User: The target is an ACB domain-containing protein from Mesangiospermae.

Target sequence: MDMQEDFEQYAEKAKTLPPTQSNEDLLILYGLYKQATVGPVNTSRPGMFNMRDRAKWDAWKAVEGKSKDEAMGDYIIKVKQLLEAAGLPA

Starting nanobody, numbered sequentially like the target: QVQLQESGGGLVQAGGSLRLSCAASGRTFSIAFMGWYRQAPGKEREFVATITFGGSTDYADSVKGRFTISRDNAKNTVYLQMNSLKPEDTAVYYCAAASLRELLYYSDGDDVDYWGQGTQVTVSS

Predicted starting complex, target first:
């Protein structure tokens, strides 16, 4: 199974994480996902009117130095770690 | 889900102060952002201030230096201290909140998940 297929499978598995996930971990997952699927941030930082969108952009910006493949691998690892911490099958 | 209850609105003379409160109840552990918006008669709702769970704040230019947003995580309550009030601050003030759980679905959506009922602030000249 190639890494792209693993990535997609773990993106689906991430939806099974319990509702108690920390905001930091949710943002880490989001940033890695955007880097893996889009690449480096390619938009301006959203204005203050968009409080959730600014946090999303900042999380994406934080991983802009990673290649798409690197971000994809890091995403898979992070999801596995969170599933294991939650006692779920990784 | 989350319910938001505003309080502290009222009538005040220009130059005066008011403190708005917004208490969150329900599944409040999911809230990452709280903030205040306002809507004057015949105008669109506009952003006033926001505060993150970590305490970072942002303000609309029209209120910077006069309004201060703060959060008491133990009480699940956000406050808006409004000083040096002007007649143009007259509006219904709405508490707003948003969570980050939807990020697992990578979908577009509104930036605000929950709204309060609003509290009237009237500043007389």
């Amino acid at each position: 199974m190639d890494m792209q297929e693993d990535f997609e499978q773990y993106a689906e598995k991430a939806k099974t994480l319990p509702p108690t996930q920390s905001n930091e971990d949710l943002l880490i997952l989001y940033g890695l996902y955007k880097q893996a699927t889009v690449g480096p941030v390619n938009t301006s930082r959203p204005g203050m009117f968009n409080m959730r969108d600014r946090a999303k952009w900042d999380a994406w910006k934080a991983v802009e130095g990673k290649s798409k493949d690197e971000a994809m691998g890091d995403y898979i690892i992070k999801v596995k770690q969170l599933l294991e911490a939650a006692g779920l099958p990784a | 889900q989350v319910q938001l209850q505003e309080s502290g609105g009222g009538l005040v003379q220009a130059g005066g102060s008011l403190r708005l409160s917004c208490a969150a109840s329900g599944r409040t552990f999911s809230i990452a952002f709280m903030g205040w918006y306002r809507q004057a008669p015949g105008k669109e709702r506009e952003f006033v201030a926001t505060i993150t769970f970590g305490g970072s704040t942002d303000y609309a230019d029209s209120v910077k230096g006069r309004f201060t947003i703060s959060r008491d995580n133990a009480k699940n309550t956000v406050y808006l201290q409004m000083n040096s009030l002007k007649p143009e601050d007259t509006a219904v003030y709405y508490c707003a909140a948003a969570s980050l759980r939807e990020l697992l679905y990578y979908s577009d959506g509104d930036d605000v998940d929950y709204w309060g009922q609003g509290t009237q602030v009237t500043v007389s000249s």

Reply: All structures and binding outcomes here are computed predictions, not assay measurements.

User: In the binder, Leu104 rests on target Leu26 and Asp113 forms a salt bridge with target Arg52. What is your verdict on Leu104 to Glu with Asp113 to Gln: a help, a hindrance, or neither?

Reply: A large predicted hindrance, so the starting design remains the parent. No reliable binding arrangement emerges. Putting a charge against a hydrophobic residue and removing a salt bridge could both hurt.

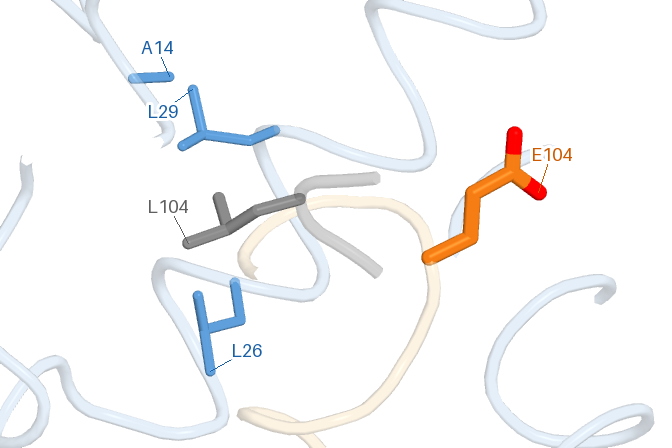
Leu104 to Glu is overlaid on the parent's pose near target Ala14, Leu26 and Leu29, with the old side chain gray, the new orange and the target blue. Here and below, any dashes link polar atoms that lie close in one sampled model; the discussion ignores those that don't recur across predictions.

User: Asp58 pairs with target Arg54, and Glu102 grazes target Arg52. True or false: Asp58 to Glu with Glu102 to Arg weakens binding.

Reply: False; predicted binding barely shifts, and the parent stays. Glu58 keeps the salt bridge and reaches target Met48, while Arg102 puts a like charge near target Arg52. Some contacts elsewhere disappear, so gains and losses may cancel.

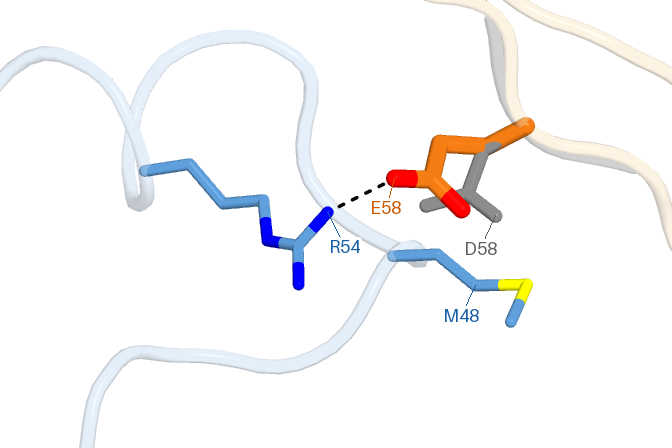
Asp58 to Glu appears beside target Met48 and Arg54, with the parent overlaid on the new pose.

User: Ser30 brushes target Asn23, and Leu100 nestles among target Asn23, Leu26, Leu27 and Arg52. Is Ser30 to Asp with Leu100 to Phe worth synthesizing for tighter binding?

Reply: No, it is predicted to bind worse, and the parent stays. The variant cannot be placed with confidence. Phenylalanine may crowd the leucine's niche, though Asp30 could also contribute.

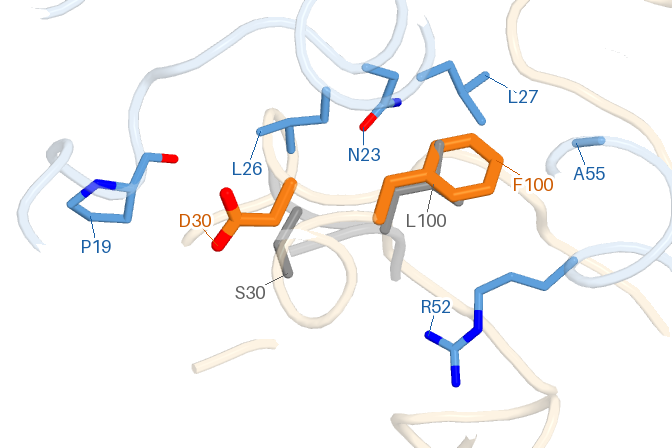
Leu100 to Phe and Ser30 to Asp appear with target Asn23, Leu26, Leu27 and Arg52.

User: Ala98 skims target Met51 and Arg52. Arg101 hydrogen-bonds to the backbone of target Leu17 and Pro18 and rests on Pro19. Does Ala98 to Ile with Arg101 to Tyr make a better binder?

Reply: No, modelled binding is about the same, so neither is kept. Ile98 packs against target Met51 and Arg52. Tyr101 keeps the bond to target Leu17 and lies against both prolines, perhaps trading a hydrogen bond for ring packing.

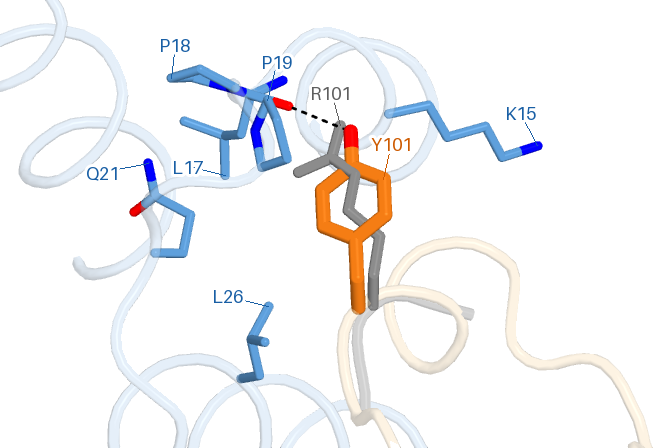
Arg101 to Tyr is shown with target Leu17, Pro18 and Pro19.

User: Phe53 hardly reaches target Asn23, and Arg101 still holds the target's Leu17 to Pro19 loop. Does Phe53 to Trp with Arg101 to Tyr make the association less stable?

Reply: No, the computed association becomes more stable, and this is the new parent. Trp53 packs against target Asn23 and Glu24 and hydrogen-bonds to Glu24, which a phenylalanine ring cannot do. Tyr101 repeats its contacts from the previous round. That neutral round points toward tryptophan as the likelier contributor, without isolating it.

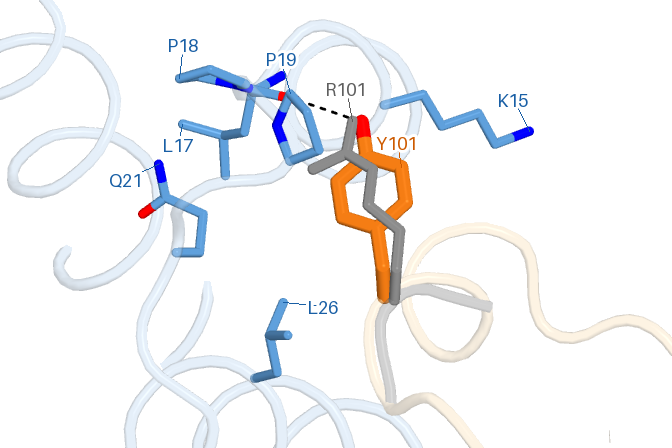
Arg101 to Tyr is drawn near target Leu17, Pro18, Pro19 and Leu26.

User: Trp53 now contacts target Asn23 and Glu24, and Asp110 bonds through its backbone to target Arg52. Is the version with Trp53 to Tyr and Asp110 to Asn better than the parent?

Reply: No, it is a poorer binder in the prediction and is dropped. Asn110 keeps the backbone bond, but Tyr53 only grazes target Asn23, so losing the hold on Glu24 is a plausible cause.

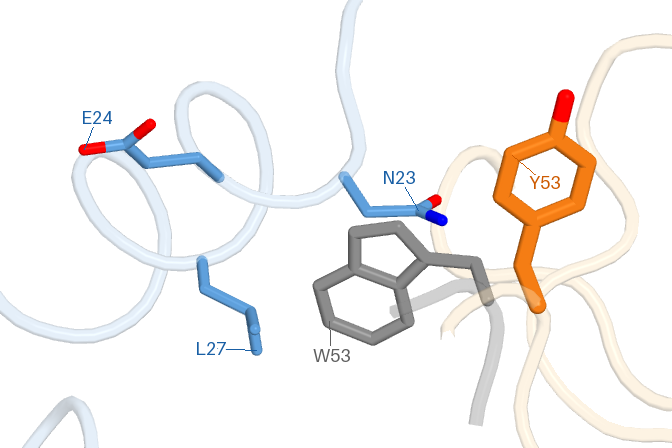
Trp53 to Tyr appears with target Asn23, Glu24 and Leu27.

User: Binder Phe33 lies against target Met51, Arg52 and Ala55. Is Phe33 to Leu a help, a hindrance, or neither?

Reply: A help to predicted binding, and it joins the parent. Leu33 retains target Met51 and Arg52 but gives up Ala55. The contacts alone don't explain the gain; a smaller hydrophobic side chain may fit more comfortably.

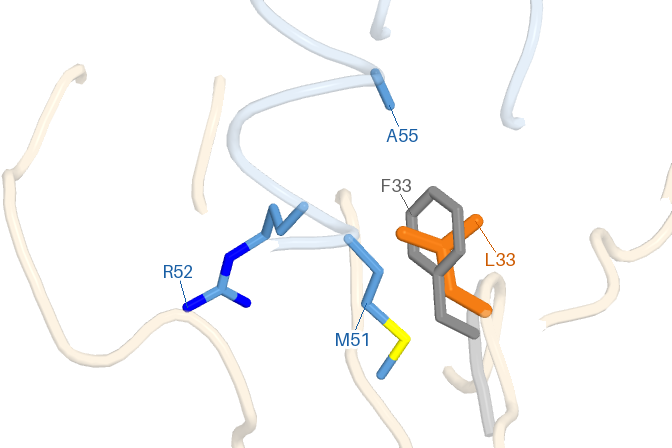
Phe33 to Leu is shown beside target Met51, Arg52 and Ala55.

User: Asp58 contacts target Met48 and Arg54, Tyr106 rests on target Tyr30 and Tyr33, and Ser107 skims target Lys56. True or false: combining Asp58 to Glu, Tyr106 to Pro and Ser107 to Asp weakens binding.

Reply: False, predicted binding strengthens, and all three carry forward. Glu58 and Pro106 keep the same partners, while Asp107 packs against target Tyr33 and hydrogen-bonds to it. That bond and a loop stiffened by proline may outweigh contacts lost elsewhere, but their effects cannot be separated.

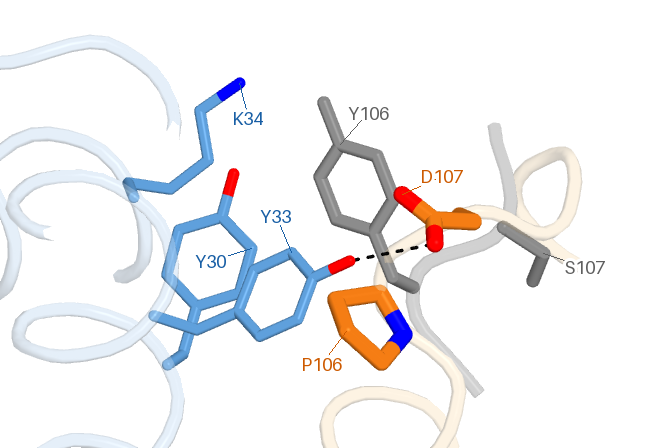
Tyr106 to Pro and Ser107 to Asp appear with target Tyr30, Tyr33 and Lys34.

User: Trp53 now covers target Asn23, Glu24 and Leu27, and Asp107 bonds to target Tyr33. Is Trp53 to Ser with Asp107 to Phe worth making for tighter binding?

Reply: No, it is expected to bind far worse, so the parent stands. No dependable complex emerges. Serine lacks tryptophan's broad surface and phenylalanine cannot replace aspartate's hydrogen bond, so two anchors may fail together.

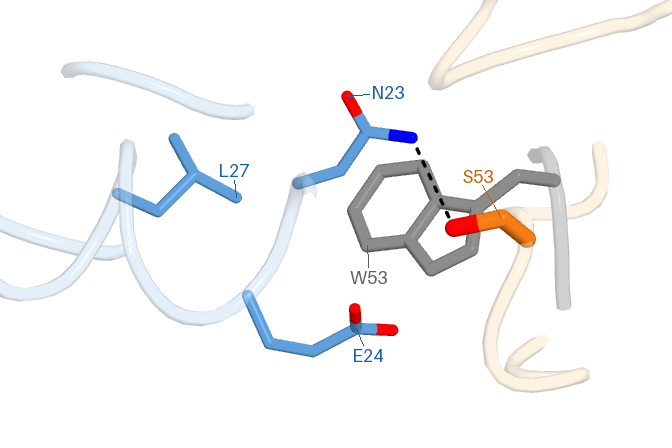
Trp53 to Ser is drawn with target Asn23, Glu24 and Leu27.

User: Ala32 brushes target Asn23, while Tyr101 bonds to target Leu17 and rests on Pro19. Does Ala32 to Asn with Tyr101 to Phe improve the binder?

Reply: No, modelled binding is far worse, and both are discarded. Asn32 presses against target Asn23. Phe101 keeps target Pro19 but, lacking the hydroxyl, loses the backbone bond. Crowding at binder position 32 is one possibility, and this pair cannot show whether the lost bond matters.

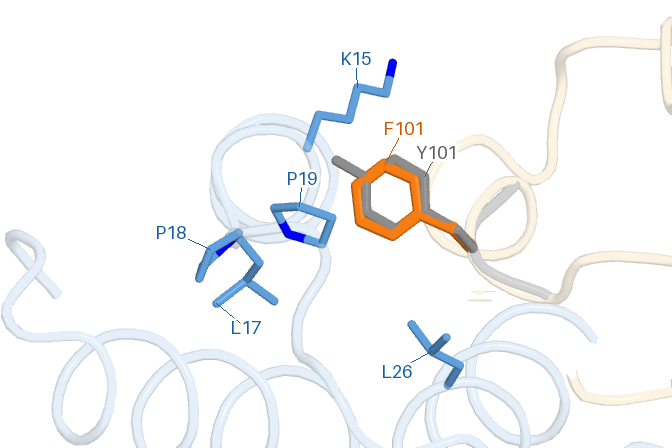
Tyr101 to Phe appears near target Leu17, Pro18 and Pro19.

User: Trp53 has its patch around target Glu24, and Ser99's backbone bonds to target Arg52. Does Trp53 to Arg with Ser99 to Asp destabilize the association?

Reply: Yes, it is predicted to be much less stable, and the parent stays. Arg53 only grazes target Asn23, and Asp99 scarcely meets target Arg52. The charges look complementary to the target, but neither forms a salt bridge, probably leaving the lost packing and hydrogen bonds uncompensated.

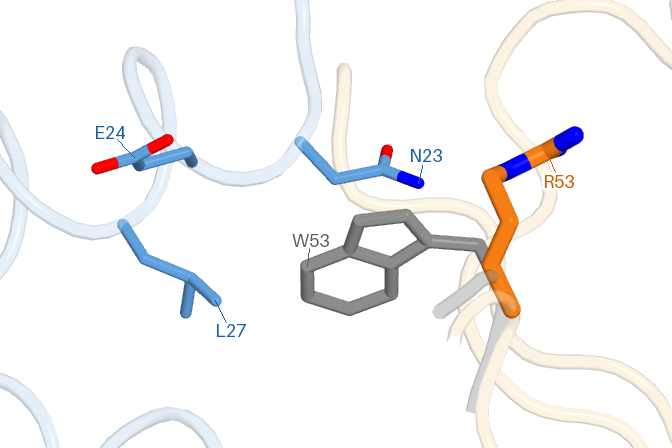
Trp53 to Arg is shown with target Asn23, Glu24 and Leu27.

User: Leu33 contacts target Met51 and Arg52, Met34 skims target Met51, and Trp53 covers target Asn23, Glu24 and Leu27. Does the version with Leu33 to Tyr, Met34 to Arg and Trp53 to Ala beat the parent?

Reply: No, it is a far poorer binder as modelled and is dropped. Binder Tyr33 adds target Ala55 and Arg34 remains marginal, while Ala53 loses nearly the whole tryptophan patch. Asp107 also loses its bond to target Tyr33. Lost packing and renewed bulk at binder position 33 may both matter.

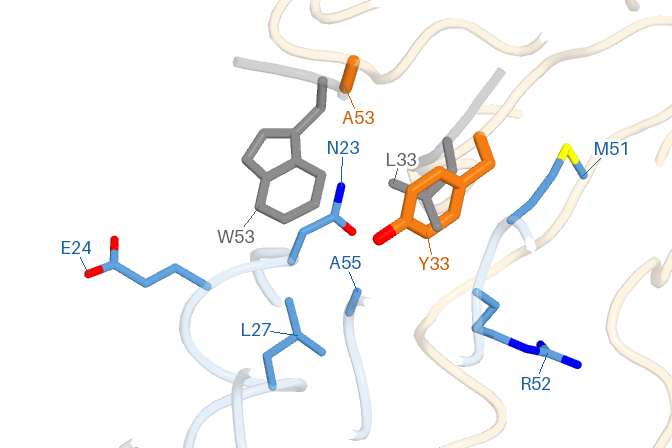
Leu33 to Tyr and Trp53 to Ala appear with target Asn23, Glu24, Leu27, Met51, Arg52 and Ala55.

User: Tyr105 lies along target Lys15 and hydrogen-bonds to its backbone. What is your verdict on Tyr105 to Glu?

Reply: A predicted hindrance, so Tyr105 stays. Glu105 still touches target Lys15 but loses the hydrogen bond and gains no salt bridge. Tyrosine's reach and flat ring seem more useful here than an opposite charge.

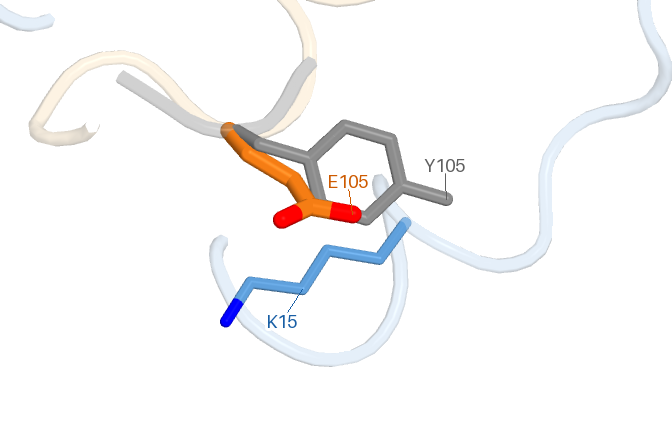
Tyr105 to Glu is drawn beside target Lys15.

User: Ala97 grazes target Met51, and Tyr101 holds target Leu17 and Pro19. True or false: Ala97 to Ile with Tyr101 to Met weakens binding.

Reply: False; computed binding hardly moves, and the parent is retained. Ile97 remains peripheral. Met101 loses the backbone bond but packs against target Pro19 and Leu26, and Leu100 also reaches target Leu26. Hydrophobic packing may compensate, suggesting that the bond is dispensable.

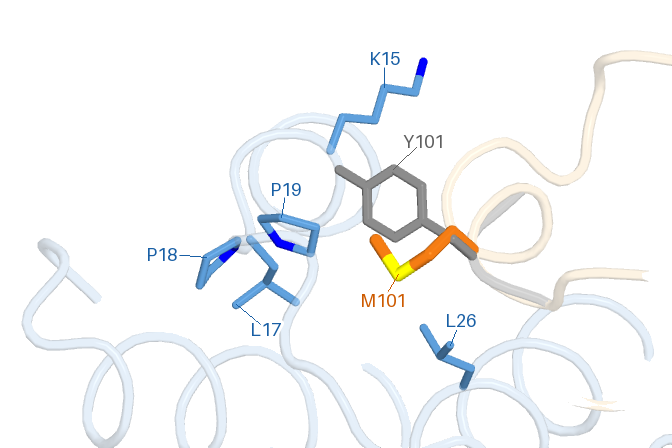
Tyr101 to Met appears with target Leu17, Pro19 and Leu26.

User: Leu33 sits against target Met51 and Arg52, and Leu104 against target Leu17 and Leu26. Is Leu33 to Trp with Leu104 to Phe worth synthesizing?

Reply: No, expected binding is far worse, so both leucines stay. The prediction settles on no trustworthy arrangement. Both replacements are hydrophobic, so excess bulk at either site is a likely explanation.

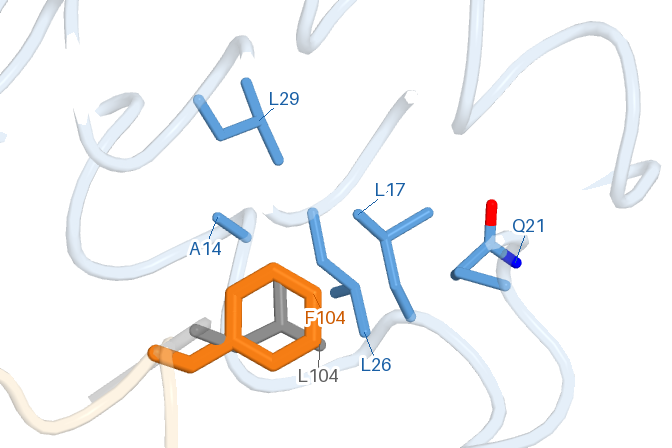
Leu104 to Phe is shown among target Ala14, Leu17, Gln21, Leu26 and Leu29.

User: Trp53 bonds to target Glu24, and Asp107 to target Tyr33. Does Trp53 to Arg with Asp107 to Gly make the association less stable?

Reply: Yes, far less stable in the prediction, and neither is kept. Arg53 again only brushes target Asn23, Gly107 makes no lasting contact, and Pro106 loses target Tyr30. Glycine may loosen the loop as well as removing an anchor.

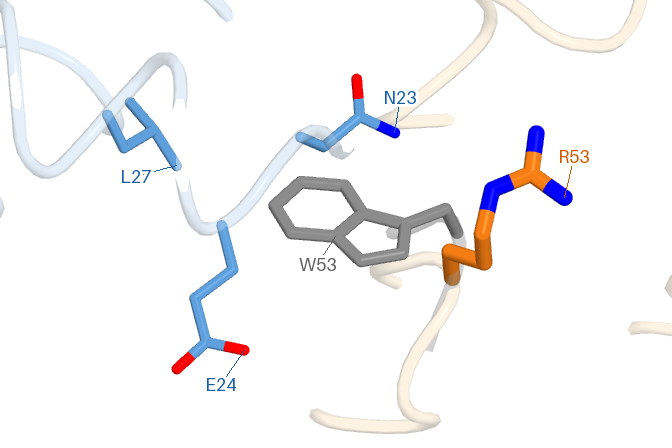
Trp53 to Arg appears beside target Asn23, Glu24 and Leu27.

User: Phe29 rests on target Pro19, Gly35 skims target Met51, and Asp107 bonds to target Tyr33. Do Phe29 to Leu, Gly35 to Leu and Asp107 to Ser make a better binder?

Reply: No, a far worse one by prediction, so the parent stands. Without a credible pose, the cause is uncertain. Losing the ring, crowding the space beside glycine or removing aspartate's bond could each contribute.

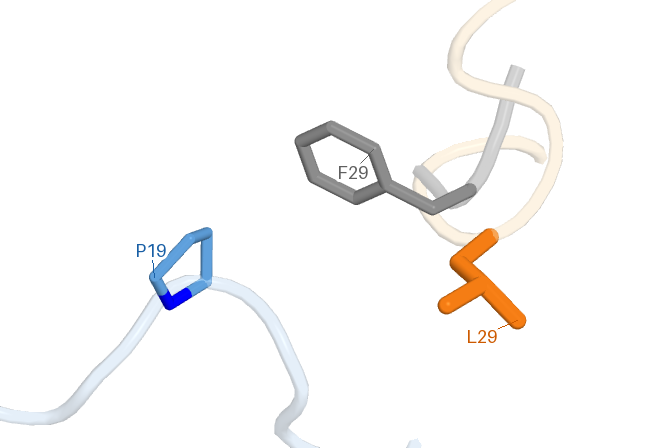
Phe29 to Leu is drawn with target Pro19.

User: Gly54 has no consistent target contact, and Glu102 grazes target Arg52. Is the version with Gly54 to Arg and Glu102 to Ser better than the parent?

Reply: Yes, it is predicted to be the better binder and becomes the parent. Binder Arg54 forms a salt bridge with target Glu24, while Ser102 stays marginal. The bridge plausibly helps by adding to Trp53's contacts without displacing them, though neither replacement is tested alone.

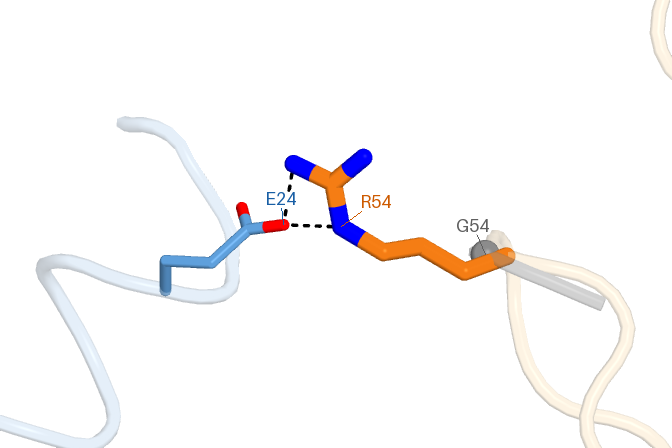
Gly54 to Arg is shown with target Glu24.

User: Which design is best overall?

Reply: That one, with predicted binding far better than the start. It carries Phe33 to Leu, Phe53 to Trp, Gly54 to Arg, Asp58 to Glu, Arg101 to Tyr, Glu102 to Ser, Tyr106 to Pro and Ser107 to Asp.

Its sequence: QVQLQESGGGLVQAGGSLRLSCAASGRTFSIALMGWYRQAPGKEREFVATITWRGSTEYADSVKGRFTISRDNAKNTVYLQMNSLKPEDTAVYYCAAASLYSLLYPDDGDDVDYWGQGTQVTVSS

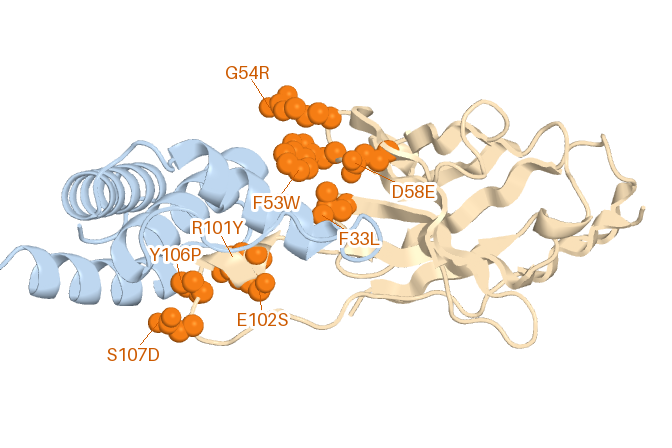
The whole final complex shows the target in pale blue and the binder in pale orange, with side chains that differ from the start as orange spheres.

User: What does this target want from a binder?

Reply: In CDR2, the predictions favor tryptophan at 53 against target Asn23, Glu24 and Leu27, a positive neighbor at 54 for target Glu24, and an acid at 58 for target Arg54. In CDR1, they prefer leucine to phenylalanine at 33, beside target Met51 and Arg52. The framework aromatics Tyr37 and Phe47, never varied, meet target Phe49.

In CDR3, the favored design sets leucines 100, 103 and 104 against the patch around target Leu26 and Leu27. Position 101 takes tyrosine, or apparently methionine, over target Pro19. Tyr105 holds target Lys15, Pro106 and Asp107 engage target Tyr33, and Ser99 and Asp113 bond to target Arg52.

The predictions disfavor replacing Trp53 or Asp107, enlarging the interface leucines into aromatics, and putting glutamate at 104 or 105, though most of these warnings come from combined replacements. They favor adding charge where it can form a salt bridge while leaving existing packing intact.